# Fitting an antibody to a charged and hydrophobic site on a DUF4224 protein

How can an antibody cover hydrophobic side chains while satisfying the charges around them? That is the problem posed by this site on a DUF4224 domain-containing protein from Pseudomonadota, where acidic, basic and nonpolar residues share a surface of helices and loops. All structures and binding effects described here are computed, not measured.

Target sequence: MADSPYLSRDDIKALCRTPRRKGQAEFLRNNGIRHYLDAHGWPVVLWSAIESKPEPKSPPATEWKPNKAAA

Starting antibody variable domains: VH: EVQLVQSGAEVKKPGESLKISCKGSDYESNDYFIGWVRQMPGKGLEWMGDIYLGDSKTTYSEKFKVQVTISADKSISTAYLQWSSLKASDTAMYYCAQVLRRRSGERLAILFYWGQGTLVTVSS VL: DIVMTQTPLSLSVTPGQPASISCRSSQSLDHEYYSPNLHWYLQKPGQSPQLLIYKVSLRLSGVPDRFSGSGSGTDFTLKISRVEAEDVGVYYCSQSNQLPVTFGQGTKVEIK

Antibody residues are marked HC (heavy chain) or LC (light chain), and unmarked residues belong to the target. Numbering is sequential along each chain. Each variant is built on, and compared with, the best design so far, called the incumbent.

At the start, the CDR-H1 loop lies against S8, R9, D10 and K13. CDR-H3 reaches the target's N-terminal loop, the acidic E51 and the nonpolar L7, A14, L15 and W47. CDR-L1 follows E51 through K53, while CDR-L2 meets E51 and F27.

## 1. HC R101→F, HC R102→Y and LC E32→K

The antibody with these three mutations is predicted to bind more weakly than the incumbent.

HC R102 forms salt bridges with D3 and E51, hydrogen-bonds to the S4 backbone and rests against W47. Tyrosine could stack on tryptophan but has no positive charge for the two acids. HC R101 and LC E32 only graze the target, making HC R102→Y the main suspect, although the variant has no reliable pose to check.

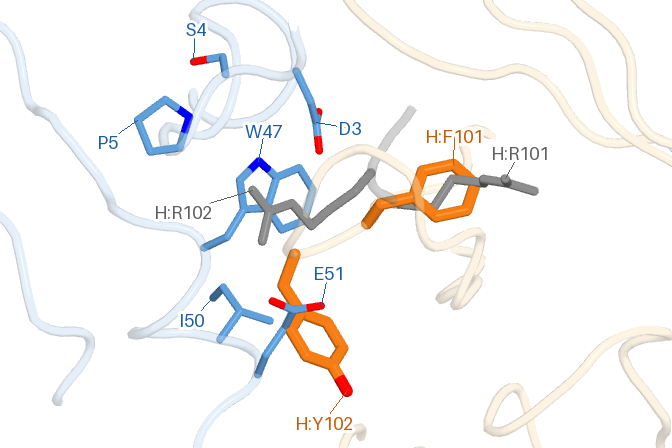
HC R102→Y and HC R101→F are overlaid on the incumbent's pose near D3, W47 and E51, with old side chains gray, new ones orange and target residues blue. These views use one predicted model apiece and draw its polar contacts as dashes; some don't hold up in repeat predictions, and the text doesn't count them.

## 2. HC Y27→R and HC R102→V

The expected effect of this pair is weaker binding.

The first mutation removes a ring lying against D10. The second leaves a short, neutral side chain that cannot bridge D3 and E51. With no dependable pose, it is unclear whether the new arginine finds D10.

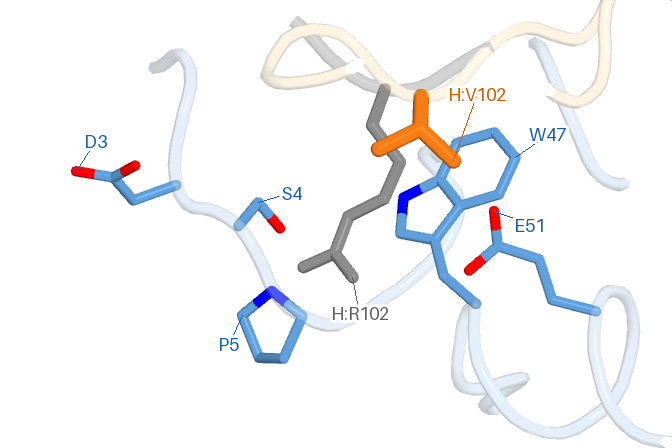
HC R102→V is shown with D3, S4, W47 and E51.

## 3. HC R102→T, HC Y113→E and LC S35→Y

In the model, these mutations appear to impair binding.

Threonine is polar but lacks arginine's reach and charge. Glutamate at HC 113 might pair with R17, but it sacrifices a ring that contacts both A14 and R17. LC S35 shares a main-chain hydrogen bond with E51, a close approach that tyrosine could crowd. The variant cannot be placed with confidence, so these explanations remain tentative.

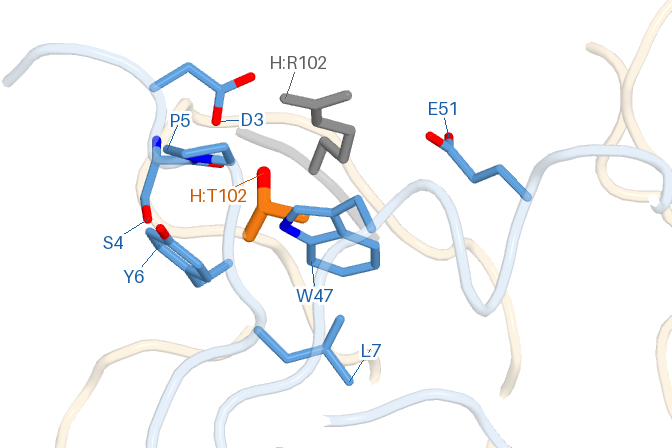
HC R102→T is superimposed on the incumbent's pose beside D3, W47 and E51.

## 4. HC S29→G and HC G105→R

Predicted affinity increases after these two mutations, and both pass into the new incumbent.

In CDR-H1, glycine gives up serine's side-chain hydrogen bond to D10 but keeps the one from the backbone. In CDR-H3, HC 105 goes from having no stable contact to forming a salt bridge with E51. Elsewhere, HC Y113 loses its packing against A14. The benefit could come from the added charge pair, from glycine's backbone freedom, or from both.

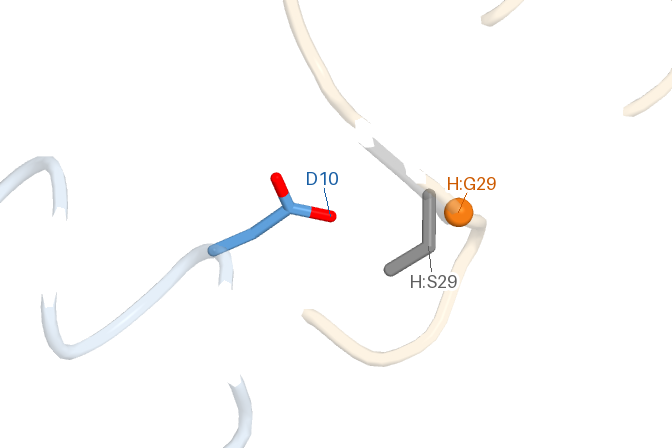
HC S29→G is shown next to D10.

## 5. HC D26→G, HC R101→S and LC S35→I

The computed verdict on this trio is a loss.

Locally, little suffers. HC 26 keeps its backbone hydrogen bond to K13, HC 101 still brushes W47, and isoleucine at LC 35 retains serine's contacts while adding S52. HC Y113 and LC S61 also gain contacts. However, HC V2 leaves K13 and A14, and HC Q98 loses its hydrogen bond to D11. These indirect losses may outweigh the gains.

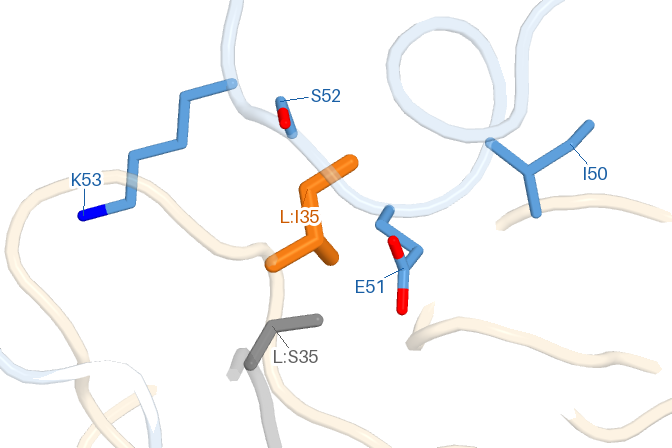
LC S35→I is shown alongside I50, E51, S52 and K53.

## 6. HC L100→V and HC R103→D

Evaluated together, these mutations hurt predicted binding severely.

HC L100 nestles among L7, D11 and W47, and valine, one carbon shorter, may not fill that space. HC R103 donates a hydrogen bond to the A2 backbone. Aspartate's side chain cannot do the same, and it brings negative charge toward D3. Either change could be costly, and no trustworthy pose emerges.

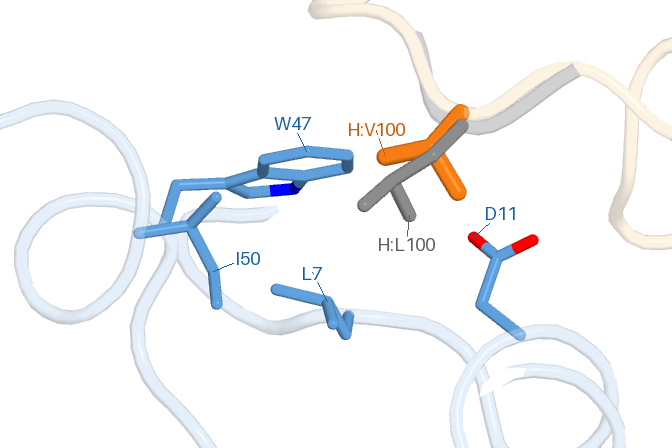
HC L100→V is overlaid on the incumbent's pose among L7, D11, W47 and I50.

## 7. HC D26→K and HC R101→W

This variant is predicted to be a far weaker binder than the incumbent.

HC D26 holds K13 through its backbone, and reversing its charge near that lysine could cause repulsion. Tryptophan adds bulk where HC R101 only skims W47. No convincing pose results, and the old contacts do not explain so large a drop.

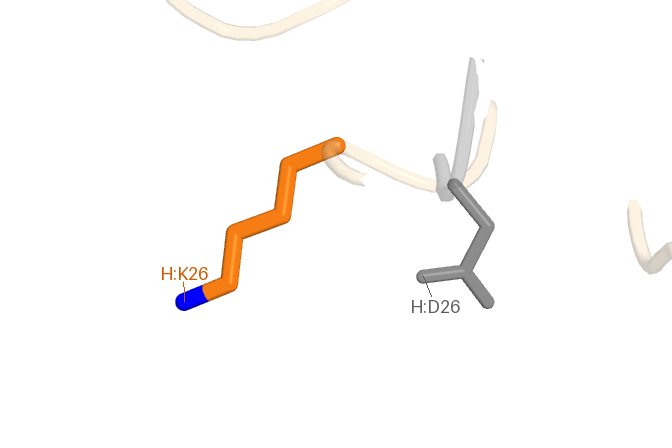
HC D26→K is shown with no target residue near enough to draw.

## 8. LC Y54→W and LC L60→A

The modelled effect of these mutations is stronger binding, so both are carried forward.

At framework position LC 54, tyrosine only grazes L15 and I33, whereas the larger tryptophan packs against both and reaches I50. Alanine at LC 60 trims a leucine that makes only marginal contacts. Its neighbour LC S61 gains a hydrogen bond to the C16 backbone and contact with R17, while LC K55 lets go of E51. Better hydrophobic coverage and a closer fit of CDR-L2 are both plausible causes.

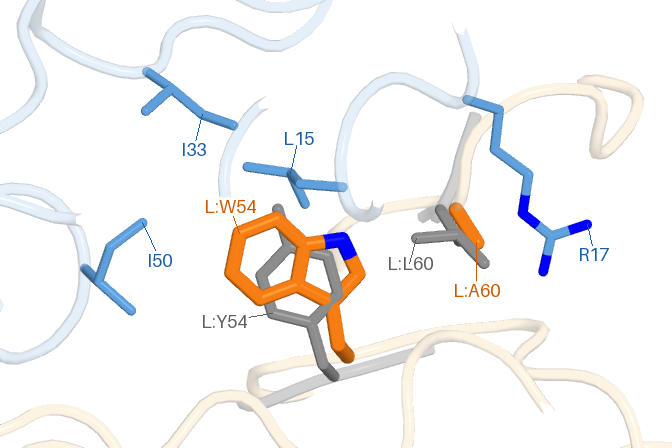
LC Y54→W and LC L60→A are shown with L15, R17, I33 and I50.

## 9. HC Y32→H and LC Y33→E

This pair appears to leave predicted binding about the same, and the incumbent stays.

Histidine at HC 32 touches D10 more lightly than tyrosine does, and LC K55 regains its bond to the E51 backbone. LC 33 keeps its main-chain hydrogen bond to K53, which may be why such a different side chain is tolerated.

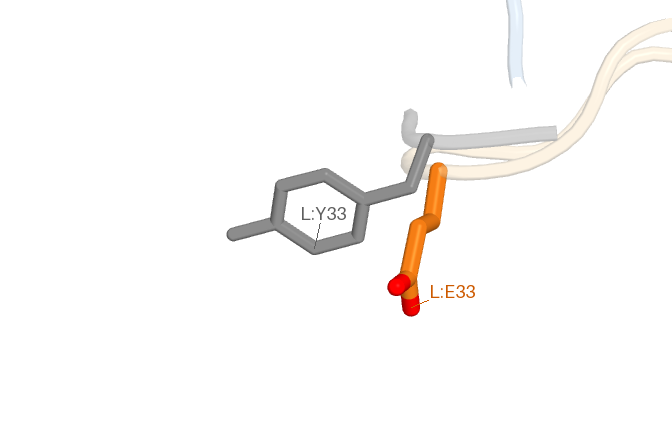
LC Y33→E is shown without target residues, as none is close enough.

## 10. HC L100→K and HC R102→S

Computed affinity falls sharply following these mutations.

Lysine puts a charge where leucine lies against the nonpolar L7 and W47, and burying an unpaired charge is expensive. Serine cannot reproduce the salt bridges from HC R102 to D3 and E51. The binding mode becomes uncertain, plausibly because two CDR-H3 anchors go at once.

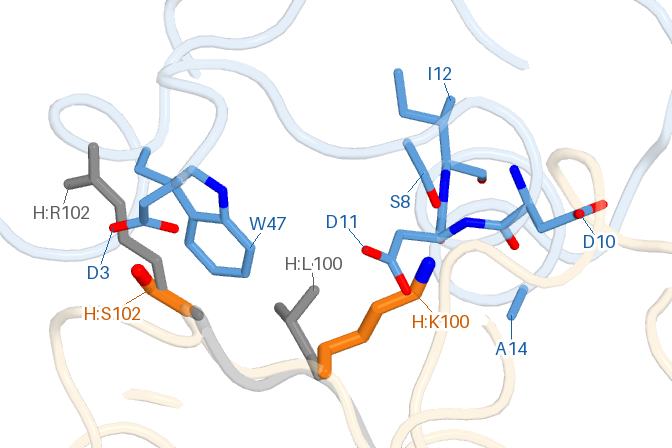
HC L100→K and HC R102→S are laid onto the incumbent's pose near D3, D11 and W47.

## 11. HC G29→L and HC Y32→I

The predicted verdict on this pair is a large loss.

Both new side chains contact D10, but hydrocarbon is a poor partner for a carboxylate. The backbone hydrogen bonds from HC 29 to D10 and from HC D26 to K13 disappear, and HC Y27 shifts from D10 to K13. The mutations seem to push CDR-H1 out of its hydrogen-bonding position.

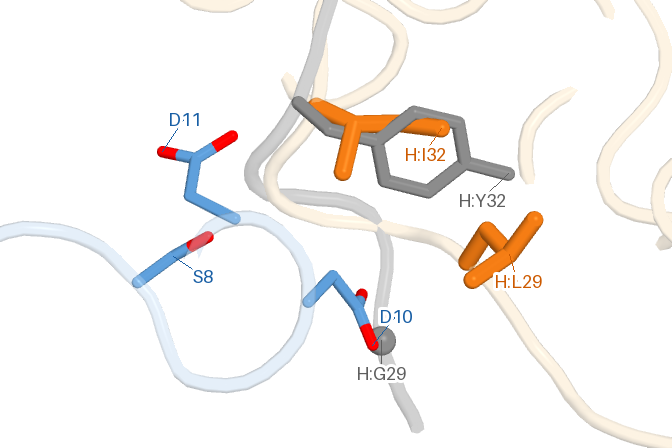
HC G29→L and HC Y32→I are shown with S8, D10 and D11.

## 12. LC Y33→Q and LC R59→Y

Taken together, these mutations neither help nor hurt modelled binding appreciably, and neither is kept.

LC 33 loses its main-chain bond to K53, while LC 59, previously in only faint contact, gains a backbone hydrogen bond to N31. Some extra packing appears around D11, F27 and N31. The gains may simply offset the loss.

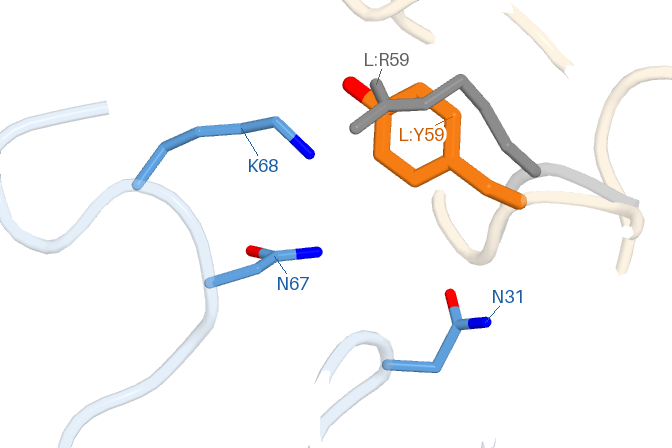
LC R59→Y is shown near N31, N67 and K68.

## 13. HC R105→G, HC F112→L and LC W54→Y

With these mutations the antibody is predicted to bind more strongly, and it becomes the incumbent.

Two changes restore starting residues, giving up the HC 105 salt bridge to E51 and the LC 54 packing against I33 and I50. Leucine at HC 112 preserves phenylalanine's contacts with A14, L15 and R17. Meanwhile, the backbones of HC R103 and HC S104 gain hydrogen bonds to D3, and LC K55 recovers its bond to the E51 backbone.

The smaller residues may let CDR-H3 settle against the target's N-terminal loop, although no single mutation can be credited. Arginine at HC 105 and tryptophan at LC 54 both belong to earlier improvements, yet neither is needed in this combination.

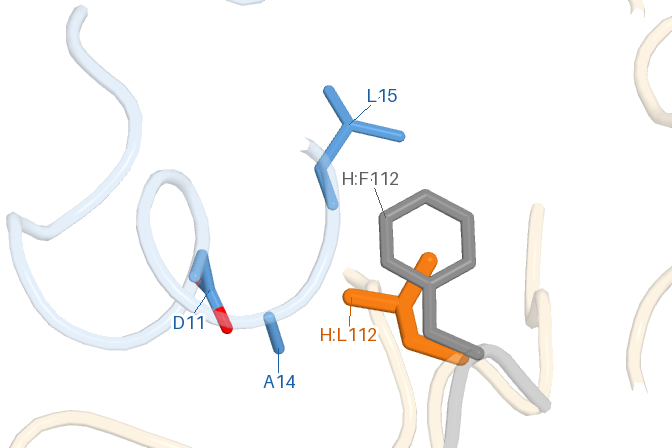
HC F112→L is shown beside D11, A14 and L15.

## 14. HC D26→G and HC Q98→R

Binding is expected to weaken with this pair.

Arginine at HC 98 turns a hydrogen bond with D11 into a salt bridge and adds contact with A14. However, HC 26 disengages from K13, HC E28 loses its backbone bond to D10, and HC E1 and HC V2 lose packing. A flexible glycine or a crowding arginine could be loosening this edge of the interface.

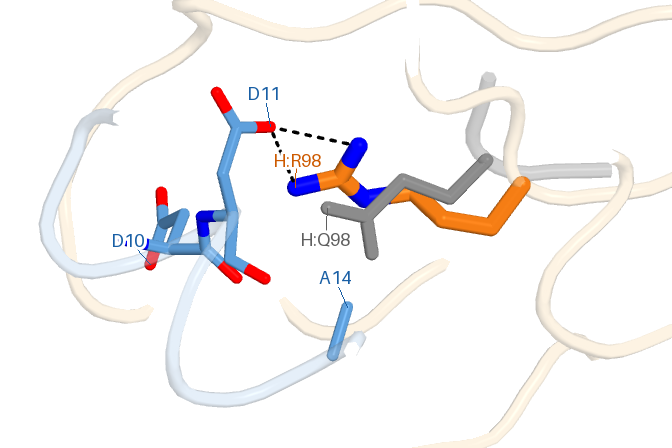
HC Q98→R is shown with D10, D11 and A14.

## 15. HC D26→E and LC H31→F

These mutations appear to impair computed binding, so the incumbent stands.

Glutamate preserves the charge at HC 26, yet the backbone hydrogen bond to K13 is lost. LC 31 likewise loses its backbone bond to K53, as does HC R103 to D3. Side chains probably matter here by shaping the loops that present those backbones.

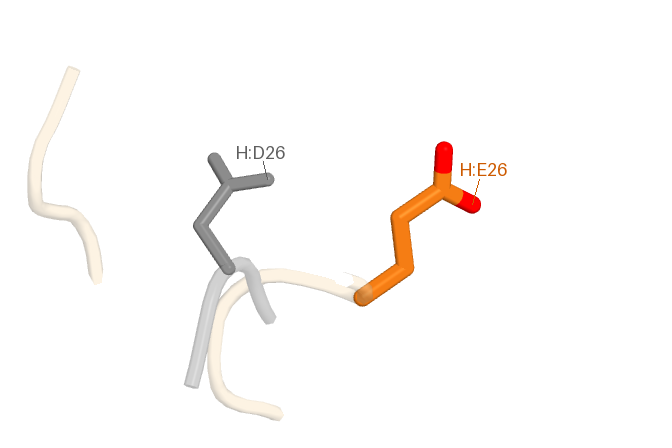
HC D26→E is shown with no target residue within drawing range.

## The resulting design

Variant 13 is the best overall and is predicted to bind far better than the start. Its net mutations are HC S29→G, HC F112→L and LC L60→A.

Final sequences: VH: EVQLVQSGAEVKKPGESLKISCKGSDYEGNDYFIGWVRQMPGKGLEWMGDIYLGDSKTTYSEKFKVQVTISADKSISTAYLQWSSLKASDTAMYYCAQVLRRRSGERLAILLYWGQGTLVTVSS VL: DIVMTQTPLSLSVTPGQPASISCRSSQSLDHEYYSPNLHWYLQKPGQSPQLLIYKVSLRASGVPDRFSGSGSGTDFTLKISRVEAEDVGVYYCSQSNQLPVTFGQGTKVEIK

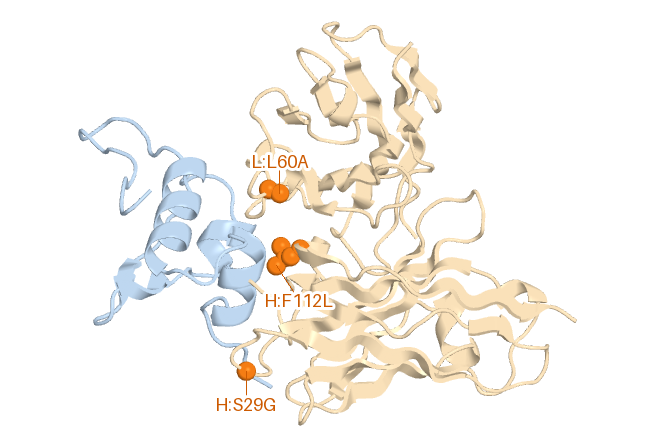
The final complex shows the target in pale blue and the antibody in pale orange, with side chains that differ from the start as orange spheres.

## What this target wants from a binder

The predictions favor a CDR-H3 that combines hydrophobic fit with positive charge. Leucine at HC 100 covers L7 and W47, arginine at HC 102 bridges D3 and E51, and HC R103 and HC S104 hold the N-terminal loop. Every variant replacing HC L100 or HC R102 fares worse, although each carries other mutations too. Leucine at HC 112 suffices to cover A14 and L15.

Around this core, the favored designs preserve backbone hydrogen bonds: from aspartate at HC 26 to K13, glycine at HC 29 to D10, histidine at LC 31 to K53 and serine at LC 35 to E51. A small alanine at LC 60 accompanies closer contact by LC S61, while LC 33 tolerates polar replacements.

The predictions argue against shortening or charging HC 100, neutralizing HC 102, replacing HC D26 and crowding D10 with aliphatic side chains. An extra salt bridge or a larger ring seems worthwhile only if the surrounding loops keep their fit.